Researcher: A tryptophan in a helix near the target's N-terminus is surrounded by side chains from two binder helices. The target is a methyltransferase type 11 domain-containing protein from Rhabditina: MESNSQYARMDYWDERFKTEKNFEWLSGLDAFQHLVTPLISKDSSIAHIGCGSSQVSMQLWDLGYTNITNIDYSQVLIDNGRLEYPYMKWVADDITTLNNCESSSFDVVFEKATIEAILVNEKSAWEPSDSALQNLENIFSSICRVLKPDGMFISVSFTQPHFRVPALLRERNWSIEVFEFRETFHYYVYVCRKGNSSNSELAQRYSSIAKSWLRPL

The starting minibinder has 67 residues: MTKEELIRLGLKRAIEAAIEEGIEDEEEFEEFVTQVVQWYAFAWDKRGGKGDPEELLERLVDYFKNR

Predicted structure:
């Protein structure tokens, strides 16, 4: 067995990365659907926030999830979605407010890599400022507002739990489950349930320190 | 800079940093390298390839070293 010597060699990594020509971020639905679709009933109202040009909503539609609202701040992306996929709902909105979305209207809010994209677009994303932390809290607050009382927030991310869970628990008590999947990179699915109390060992571990210790991205 | 060049630059620096940190556990070494590289490539892509790629990489290396 090779201990750390193979990971110190560039030829190992050259081989591992030679199939990553376009650098597919967090993969398509088929890579993580076994973690997500069992959690969502087919009649759920689903908000896909920060949808961009992602195919996840169309893939969910093909699996029978037909109550999907796609949300992005770009009017151009939304107009294009309305033209190409008129059978879904398309809403231009700012996810820090979700002002164009009614309170308590969704069973599920789904995002993939949108939180990371928001954080890395700021000059201070690698050493987050108070304003970056406030933007993140505004996002979680808006998500909580539009979720039904027993709804859930599902986040597909490459952010490790020791960075993400404290941020999720800073101002509210989610019940959090964390699942993992690997492709070229190590990815996570955070399932946060709106409602009373966190029952998971992970959420309990971080809830006691979330306001006093926070390691955002 | 092409994606291939970016990834290779990130790998070279992340491996060097992992060795400097004395990471001996095989799984921990791999995780450090992959975390640095994926954040580096993601951030570069989302910033539209603007700025100094080596400055961005050093910030990421420092960030993950202090974890």
């Amino acid at each position: 067995m090779e201990s750390n010597s193979q990971y110190a060699r560039m030829d190992y990594w050259d081989e591992r990365f030679k199939t990553e020509k376009n650098f597919e971020w967090l993969s398509g639905l088929d890579a993580f659907q076994h973690l997500v679709t069992p959690l969502i009933s087919k009649d759920s109202s689903i908000a896909h926030i920060g949808c961009g040009s992602s195919q996840v909503s169309m893939q969910l539609w093909d699996l029978g999830y037909t109550n999907i609202t796609n949300i992005d701040y770009s009017q151009v992306l939304i107009d294009n979605g309305r033209l190409e996929y008129p059978y879904m709902k398309w809403v231009a909105d700012d996810i820090t407010t979700l002002n164009n979305c009614e309170s308590s209207s969704f069973d599920v809010v789904f995002e993939k890599a949108t939180i990371e994209a928001i954080l890395v677009n700021e000059k201070s994303a690698w050493e987050p400022s108070d304003s970056a932390l406030q933007n993140l809290e505004n996002i979680f607050s808006s998500i909580c507002r539009v979720l039904k009382p027993d709804g859930m927030f599902i986040s597909v991310s490459f952010t490790q739990p020791h960075f993400r869970v404290p941020a999720l628990l800073r101002e509210r008590n989610w019940s959090i489950e964390v699942f993992e999947f690997r492709e070229t990179f190590h990815y996570y699915v955070y399932v946060c349930r709106k409602g009373n109390s966190s029952n998971s060992e992970l959420a309990q571990r971080y809830s006691s320190i979330a306001k006093s210790w926070l390691r955002p991205l | 800079m092409t994606k291939e060049e970016l990834i290779r630059l990130g790998l070279k620096r992340a491996i060097e940093a992992a060795i400097e940190e004395g990471i001996e556990d095989e799984e921990e070494f791999e995780e450090f390298v992959t975390q640095v590289v994926q954040w580096y490539a993601f951030a570069w892509d989302k910033r539209g390839g603007k700025g100094d790629p080596e400055e961005l990489l050093e910030r990421l290396v420092d960030y993950f070293k202090n974890r």

Modeller: That is target Trp13, covered by binder Leu11, Ile15, Glu30, Val33 and Thr34. All structures and outcomes here are computed, not measured, and real binding may differ.

Researcher: What does Ile7→Leu + Phe64→Glu do?

Modeller: It ties with the start, which remains the incumbent, our best so far. In binder helix 1, leucine keeps target Phe17 but loses Phe23. In helix 3, glutamate gives up the ring's contact with target Phe163. Those contacts seem dispensable here.

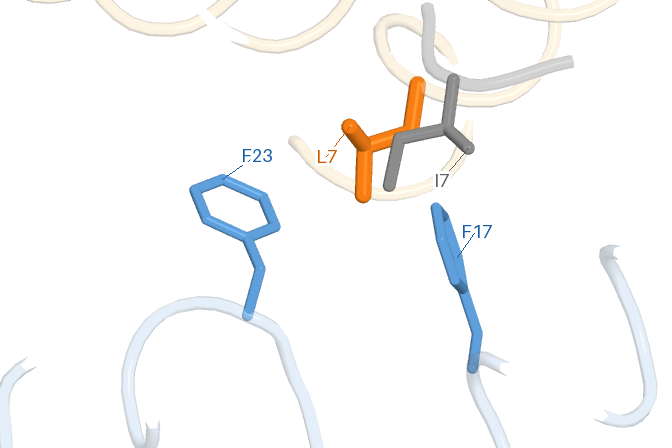
Ile7→Leu beside target Phe17 and Phe23, with the old side chain gray, the new one orange and target residues blue. Here and below, any dashes link polar atoms that lie close in one sampled model; only those that persist from model to model count as bonds in the text.

Researcher: And Lys3→Arg + Trp39→Glu?

Modeller: That design underperforms in silico, with no reliable placement on the target. Binder Lys3 normally rests on target Phe23, and binder Trp39 on target Glu116, Val120 and Phe158. Replacing a large ring with an acid near Glu116 plausibly costs packing and adds repulsion, though neither swap is isolated.

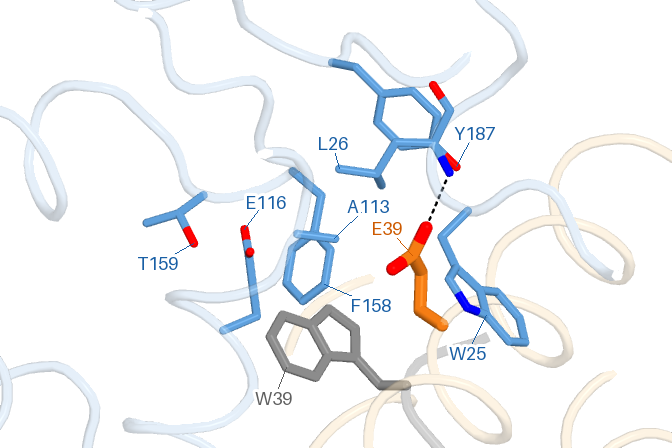
Trp39→Glu with target Trp25, Glu116 and Phe158.

Researcher: How about Ile7→Tyr?

Modeller: It comes out level. The binder's tyrosine keeps target Phe17 and trades Phe23 for Phe185, suggesting this aromatic patch accepts several hydrophobic shapes.

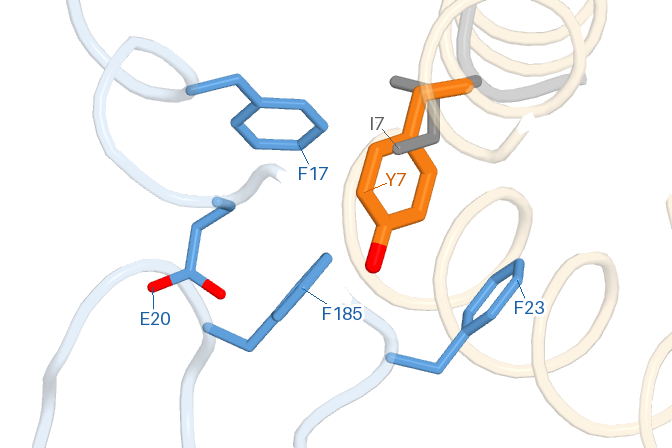
Ile7→Tyr among target Phe17, Phe23 and Phe185.

Researcher: What about Asp62→Asn?

Modeller: It outperforms the start in silico and becomes the incumbent. Neither side chain at this helix 3 position holds a target contact. Elsewhere, binder Ile19 reaches target Met1 and binder Glu26 hydrogen-bonds to target Ser5, while binder Glu31 loses its bond to target His186. The swap removes a negative charge, but the contacts don't clearly explain the gain.

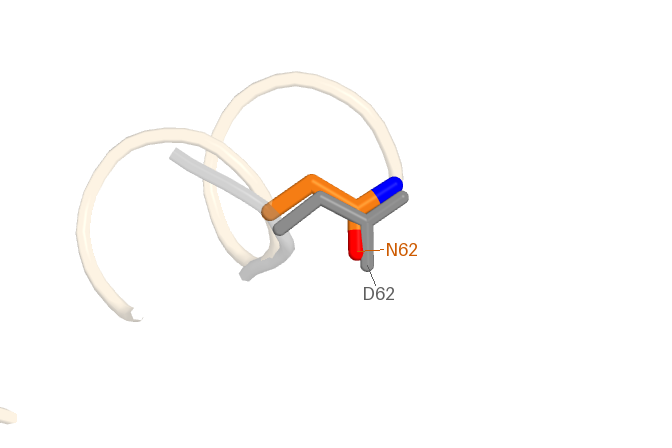
Asp62→Asn, with no target residue near enough to draw.

Researcher: What happens with Glu20→Ile + Phe42→Trp?

Modeller: The pair outperforms the incumbent by a wide margin in silico, and both swaps carry forward. Binder position 20 loses a glancing contact with target Met1. Binder Trp42 sits much as phenylalanine does, against target Trp25, Glu116, Ala117, Val120 and Phe158, but without Ala113. Binder Gln38 and Tyr63 gain hydrogen bonds to the target backbone at His186 and Leu119, respectively, and binder Asp45 meets target Trp25. Better overall seating may be responsible, but neither swap can claim it alone.

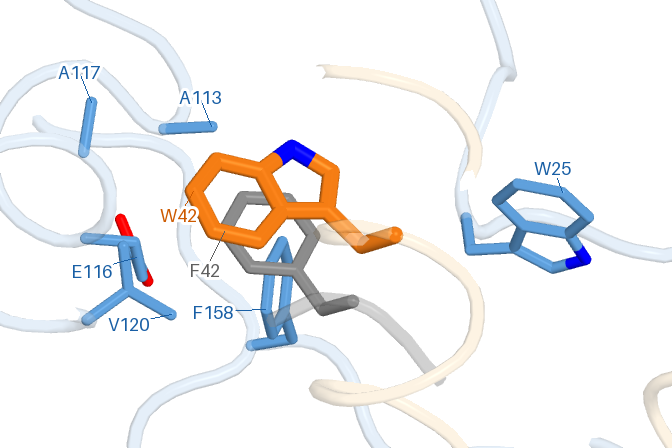
Phe42→Trp amid target Trp25, Ala117, Val120 and Phe158.

Researcher: How does Arg8→Lys + Glu31→Tyr fare?

Modeller: About the same, so the incumbent stays. Binder Lys8 loses arginine's salt bridge to target Asp14 and its contact with Met10. Binder Tyr31 keeps target Gln160 and adds His186. The losses and gains may cancel.

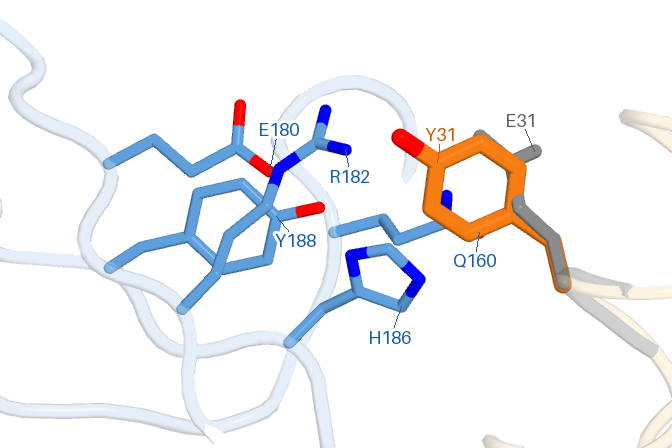
Glu31→Tyr near target Gln160 and His186, with the old binder overlaid on the new pose.

Researcher: And Glu30→Phe?

Modeller: It underperforms heavily in silico. Binder Glu30, in helix 2, lies against target Tyr7 and Trp13, forms a salt bridge with Arg16 and hydrogen-bonds to His186. Phenylalanine can make neither polar interaction, which may be why no dependable pose emerges.

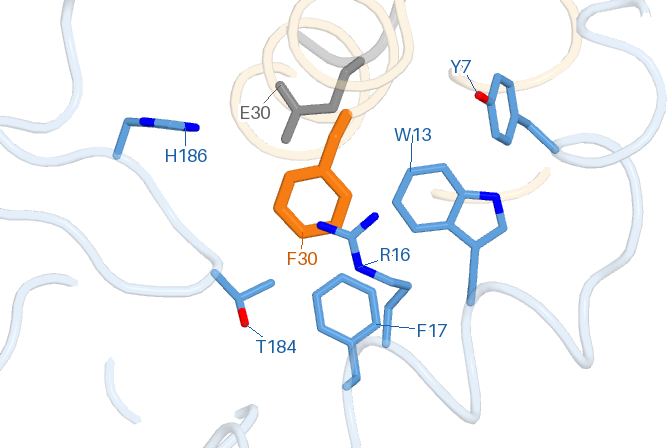
Glu30→Phe with target Tyr7, Trp13, Arg16 and His186.

Researcher: What does Tyr63→Arg give?

Modeller: A design that falls far below the incumbent in silico and cannot be placed with confidence. Binder Tyr63 lies along the target loop at Glu122, Ser124 and Ala125, hydrogen-bonding to the backbone of target Leu119 and, through its own backbone, to Ala125. A flexible, charged arginine may suit that surface poorly.

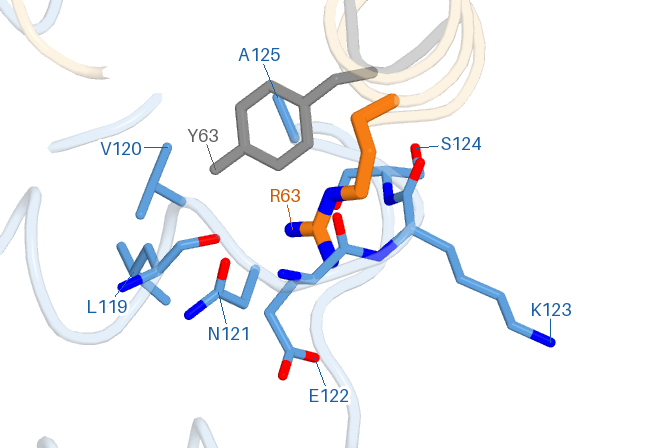
Tyr63→Arg overlaid on the earlier pose, beside target Leu119, Glu122 and Ala125.

Researcher: What about Glu26→Arg + Glu30→Asp + Gln35→Met?

Modeller: In silico, it underperforms by a large margin. Binder Arg26 keeps target Tyr7, and both it and binder Asp30 hydrogen-bond to target Tyr12. The shorter acid retains target Trp13 and Arg16 but loses Tyr7 and His186. Binder position 35 moves from target Gln160 to Phe158. Reach may matter as well as charge at position 30, though the three swaps share the result.

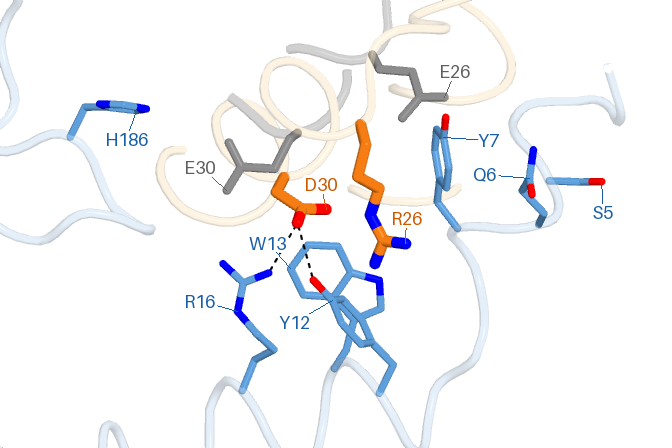
Glu30→Asp + Glu26→Arg near target Tyr7, Tyr12, Arg16 and His186.

Researcher: And Arg8→Asp + Glu30→Trp + Trp39→His?

Modeller: It greatly underperforms in silico, and its pose is uncertain. The swaps put an acid where the binder pairs with target Asp14, remove the partner of target Arg16, and shrink the ring against target Val120 and Phe158. Any of these could contribute.

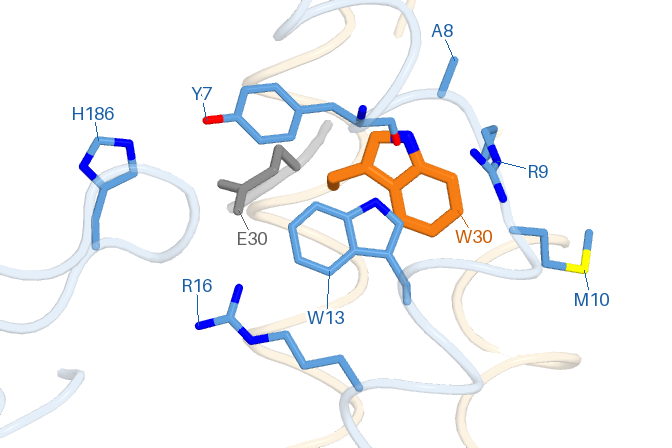
Glu30→Trp with target Tyr7, Trp13, Arg16 and His186.

Researcher: How does Trp42→Phe + Leu60→Ile + Tyr63→Met do?

Modeller: It outperforms the incumbent in silico and replaces it. Binder Phe42 touches the same target residues as tryptophan, and binder Ile60, like leucine, only grazes target Val120. Binder Met63 gives up target Leu119 and Glu122 but lies along Lys123, Ser124 and Ala125, keeping the backbone hydrogen bond to Ala125. Binder Trp39 also gains target Leu119. An uncharged, pliable methionine may fit this loop well, but no swap is isolated. Neither Trp42 nor Tyr63 appears essential to the binder.

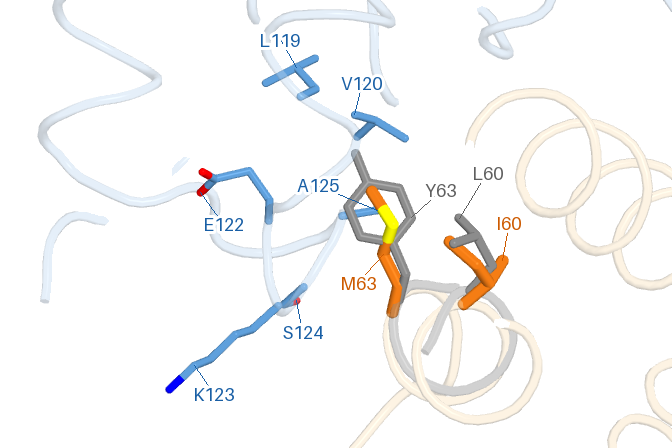
Tyr63→Met + Leu60→Ile beside target Val120, Lys123, Ser124 and Ala125.

Researcher: What about Lys65→Phe?

Modeller: That swap underperforms sharply in silico. Lys65, in a binder loop, only brushes target Trp126, whereas phenylalanine brushes Phe185 in a shifted pose. Binder Ile23 gains target Thr184 and Phe185, but helix 1 loses contacts with target Phe23 and Met10, and binder Glu30 loses its hydrogen bond to target His186. An extra hydrophobic ring at the edge may favor a poorer seating.

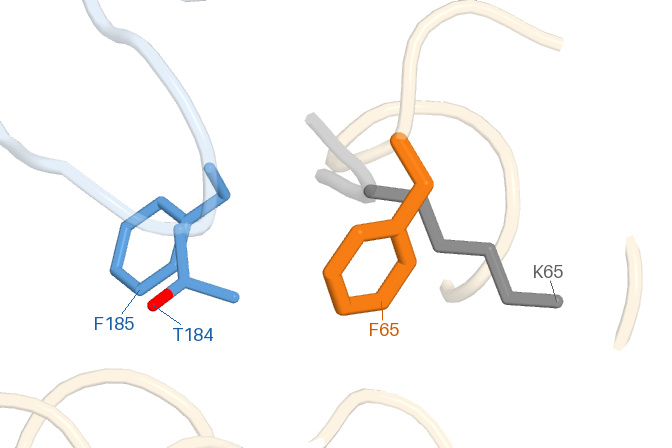
Lys65→Phe near target Thr184 and Phe185, with the old binder overlaid on the new pose.

Researcher: And Glu4→Tyr + Glu30→Asp + Phe42→Asn?

Modeller: It underperforms severely in silico, with no trustworthy pose. Binder Glu4 only skims target Phe23, but binder Glu30 bridges to target Arg16 and Arg182, and binder Phe42 fills a largely hydrophobic site. Shortening the acid and replacing the ring with a small amide are the likelier causes.

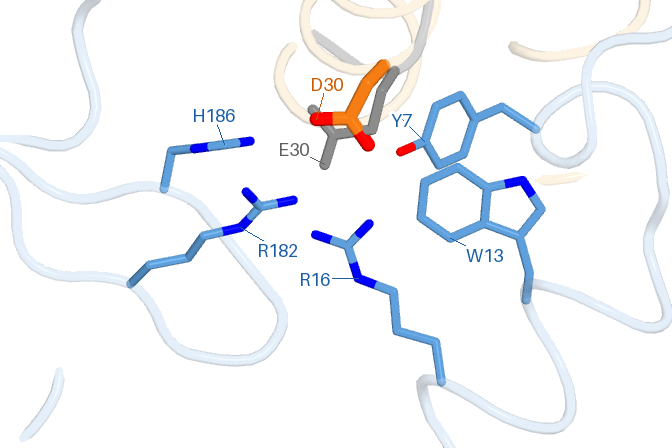
Glu30→Asp overlaid on the earlier pose, near target Arg16, Arg182 and His186.

Researcher: What comes of Ile15→Phe + Glu30→Tyr + Phe42→Asn?

Modeller: The incumbent far outperforms it in silico, and its placement is unresolved. Binder Ile15 fits against target Ala8, Met10 and Trp13, where phenylalanine might crowd. The design also loses the acid at 30 and the ring at 42, so the causes cannot be separated.

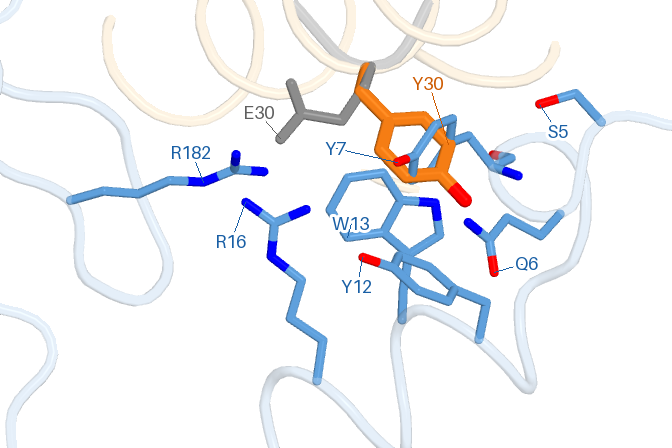
Glu30→Tyr overlaid on the earlier pose, near target Tyr7, Trp13, Arg16 and Arg182.

Researcher: And Ile7→Val?

Modeller: The result is essentially unchanged, and the incumbent stays. The binder's smaller valine keeps target Phe17 and Trp25 but loses Phe23, consistent with the tolerance for leucine and tyrosine here.

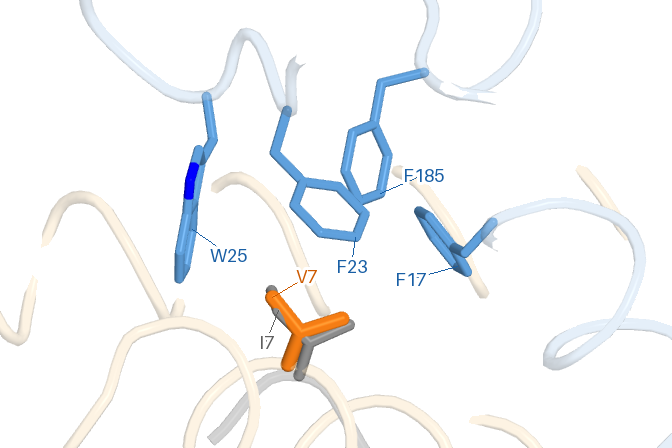
Ile7→Val beside target Phe17, Phe23 and Trp25.

Researcher: Which design is best overall?

Modeller: The one carrying Glu20→Ile + Leu60→Ile + Asp62→Asn + Tyr63→Met, with position 42 back at phenylalanine. It far outperforms the start in silico and has a confidently predicted interface: MTKEELIRLGLKRAIEAAIIEGIEDEEEFEEFVTQVVQWYAFAWDKRGGKGDPEELLERIVNMFKNR

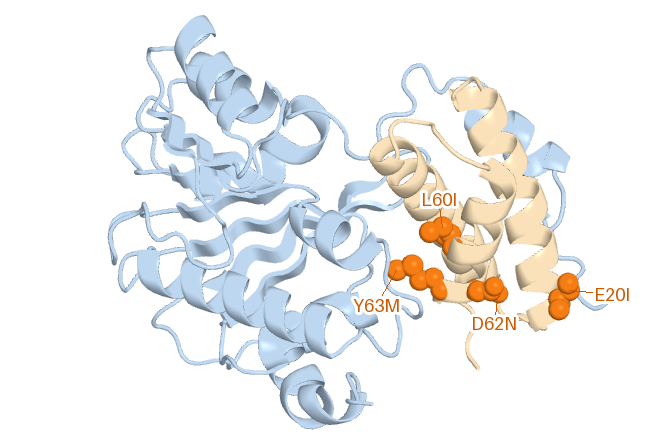
The whole final complex, with the target pale blue, the binder pale orange and side chains that differ from the start as orange spheres.

Researcher: So what does this target want from a binder?

Modeller: The predictions favor glutamate at binder position 30, reaching target Arg16, Arg182 and His186 beside Trp13. Every design replacing it does far worse, though only phenylalanine is tested alone. They also favor aromatic rings at binder positions 39 and 42, against target Val120 and Phe158, and an uncharged methionine or tyrosine at 63, along the target's Ala125 loop. Binder Asn62 is preferred to aspartate for unclear reasons. Binder Leu11, Ile15 and Val33 give target Trp13 hydrophobic cover, although none is tested singly, while position 7 accepts varied hydrophobic side chains. The choices to avoid are arginine at 63, phenylalanine at 65 and, judging from combined swaps, smaller polar residues at 39 or 42.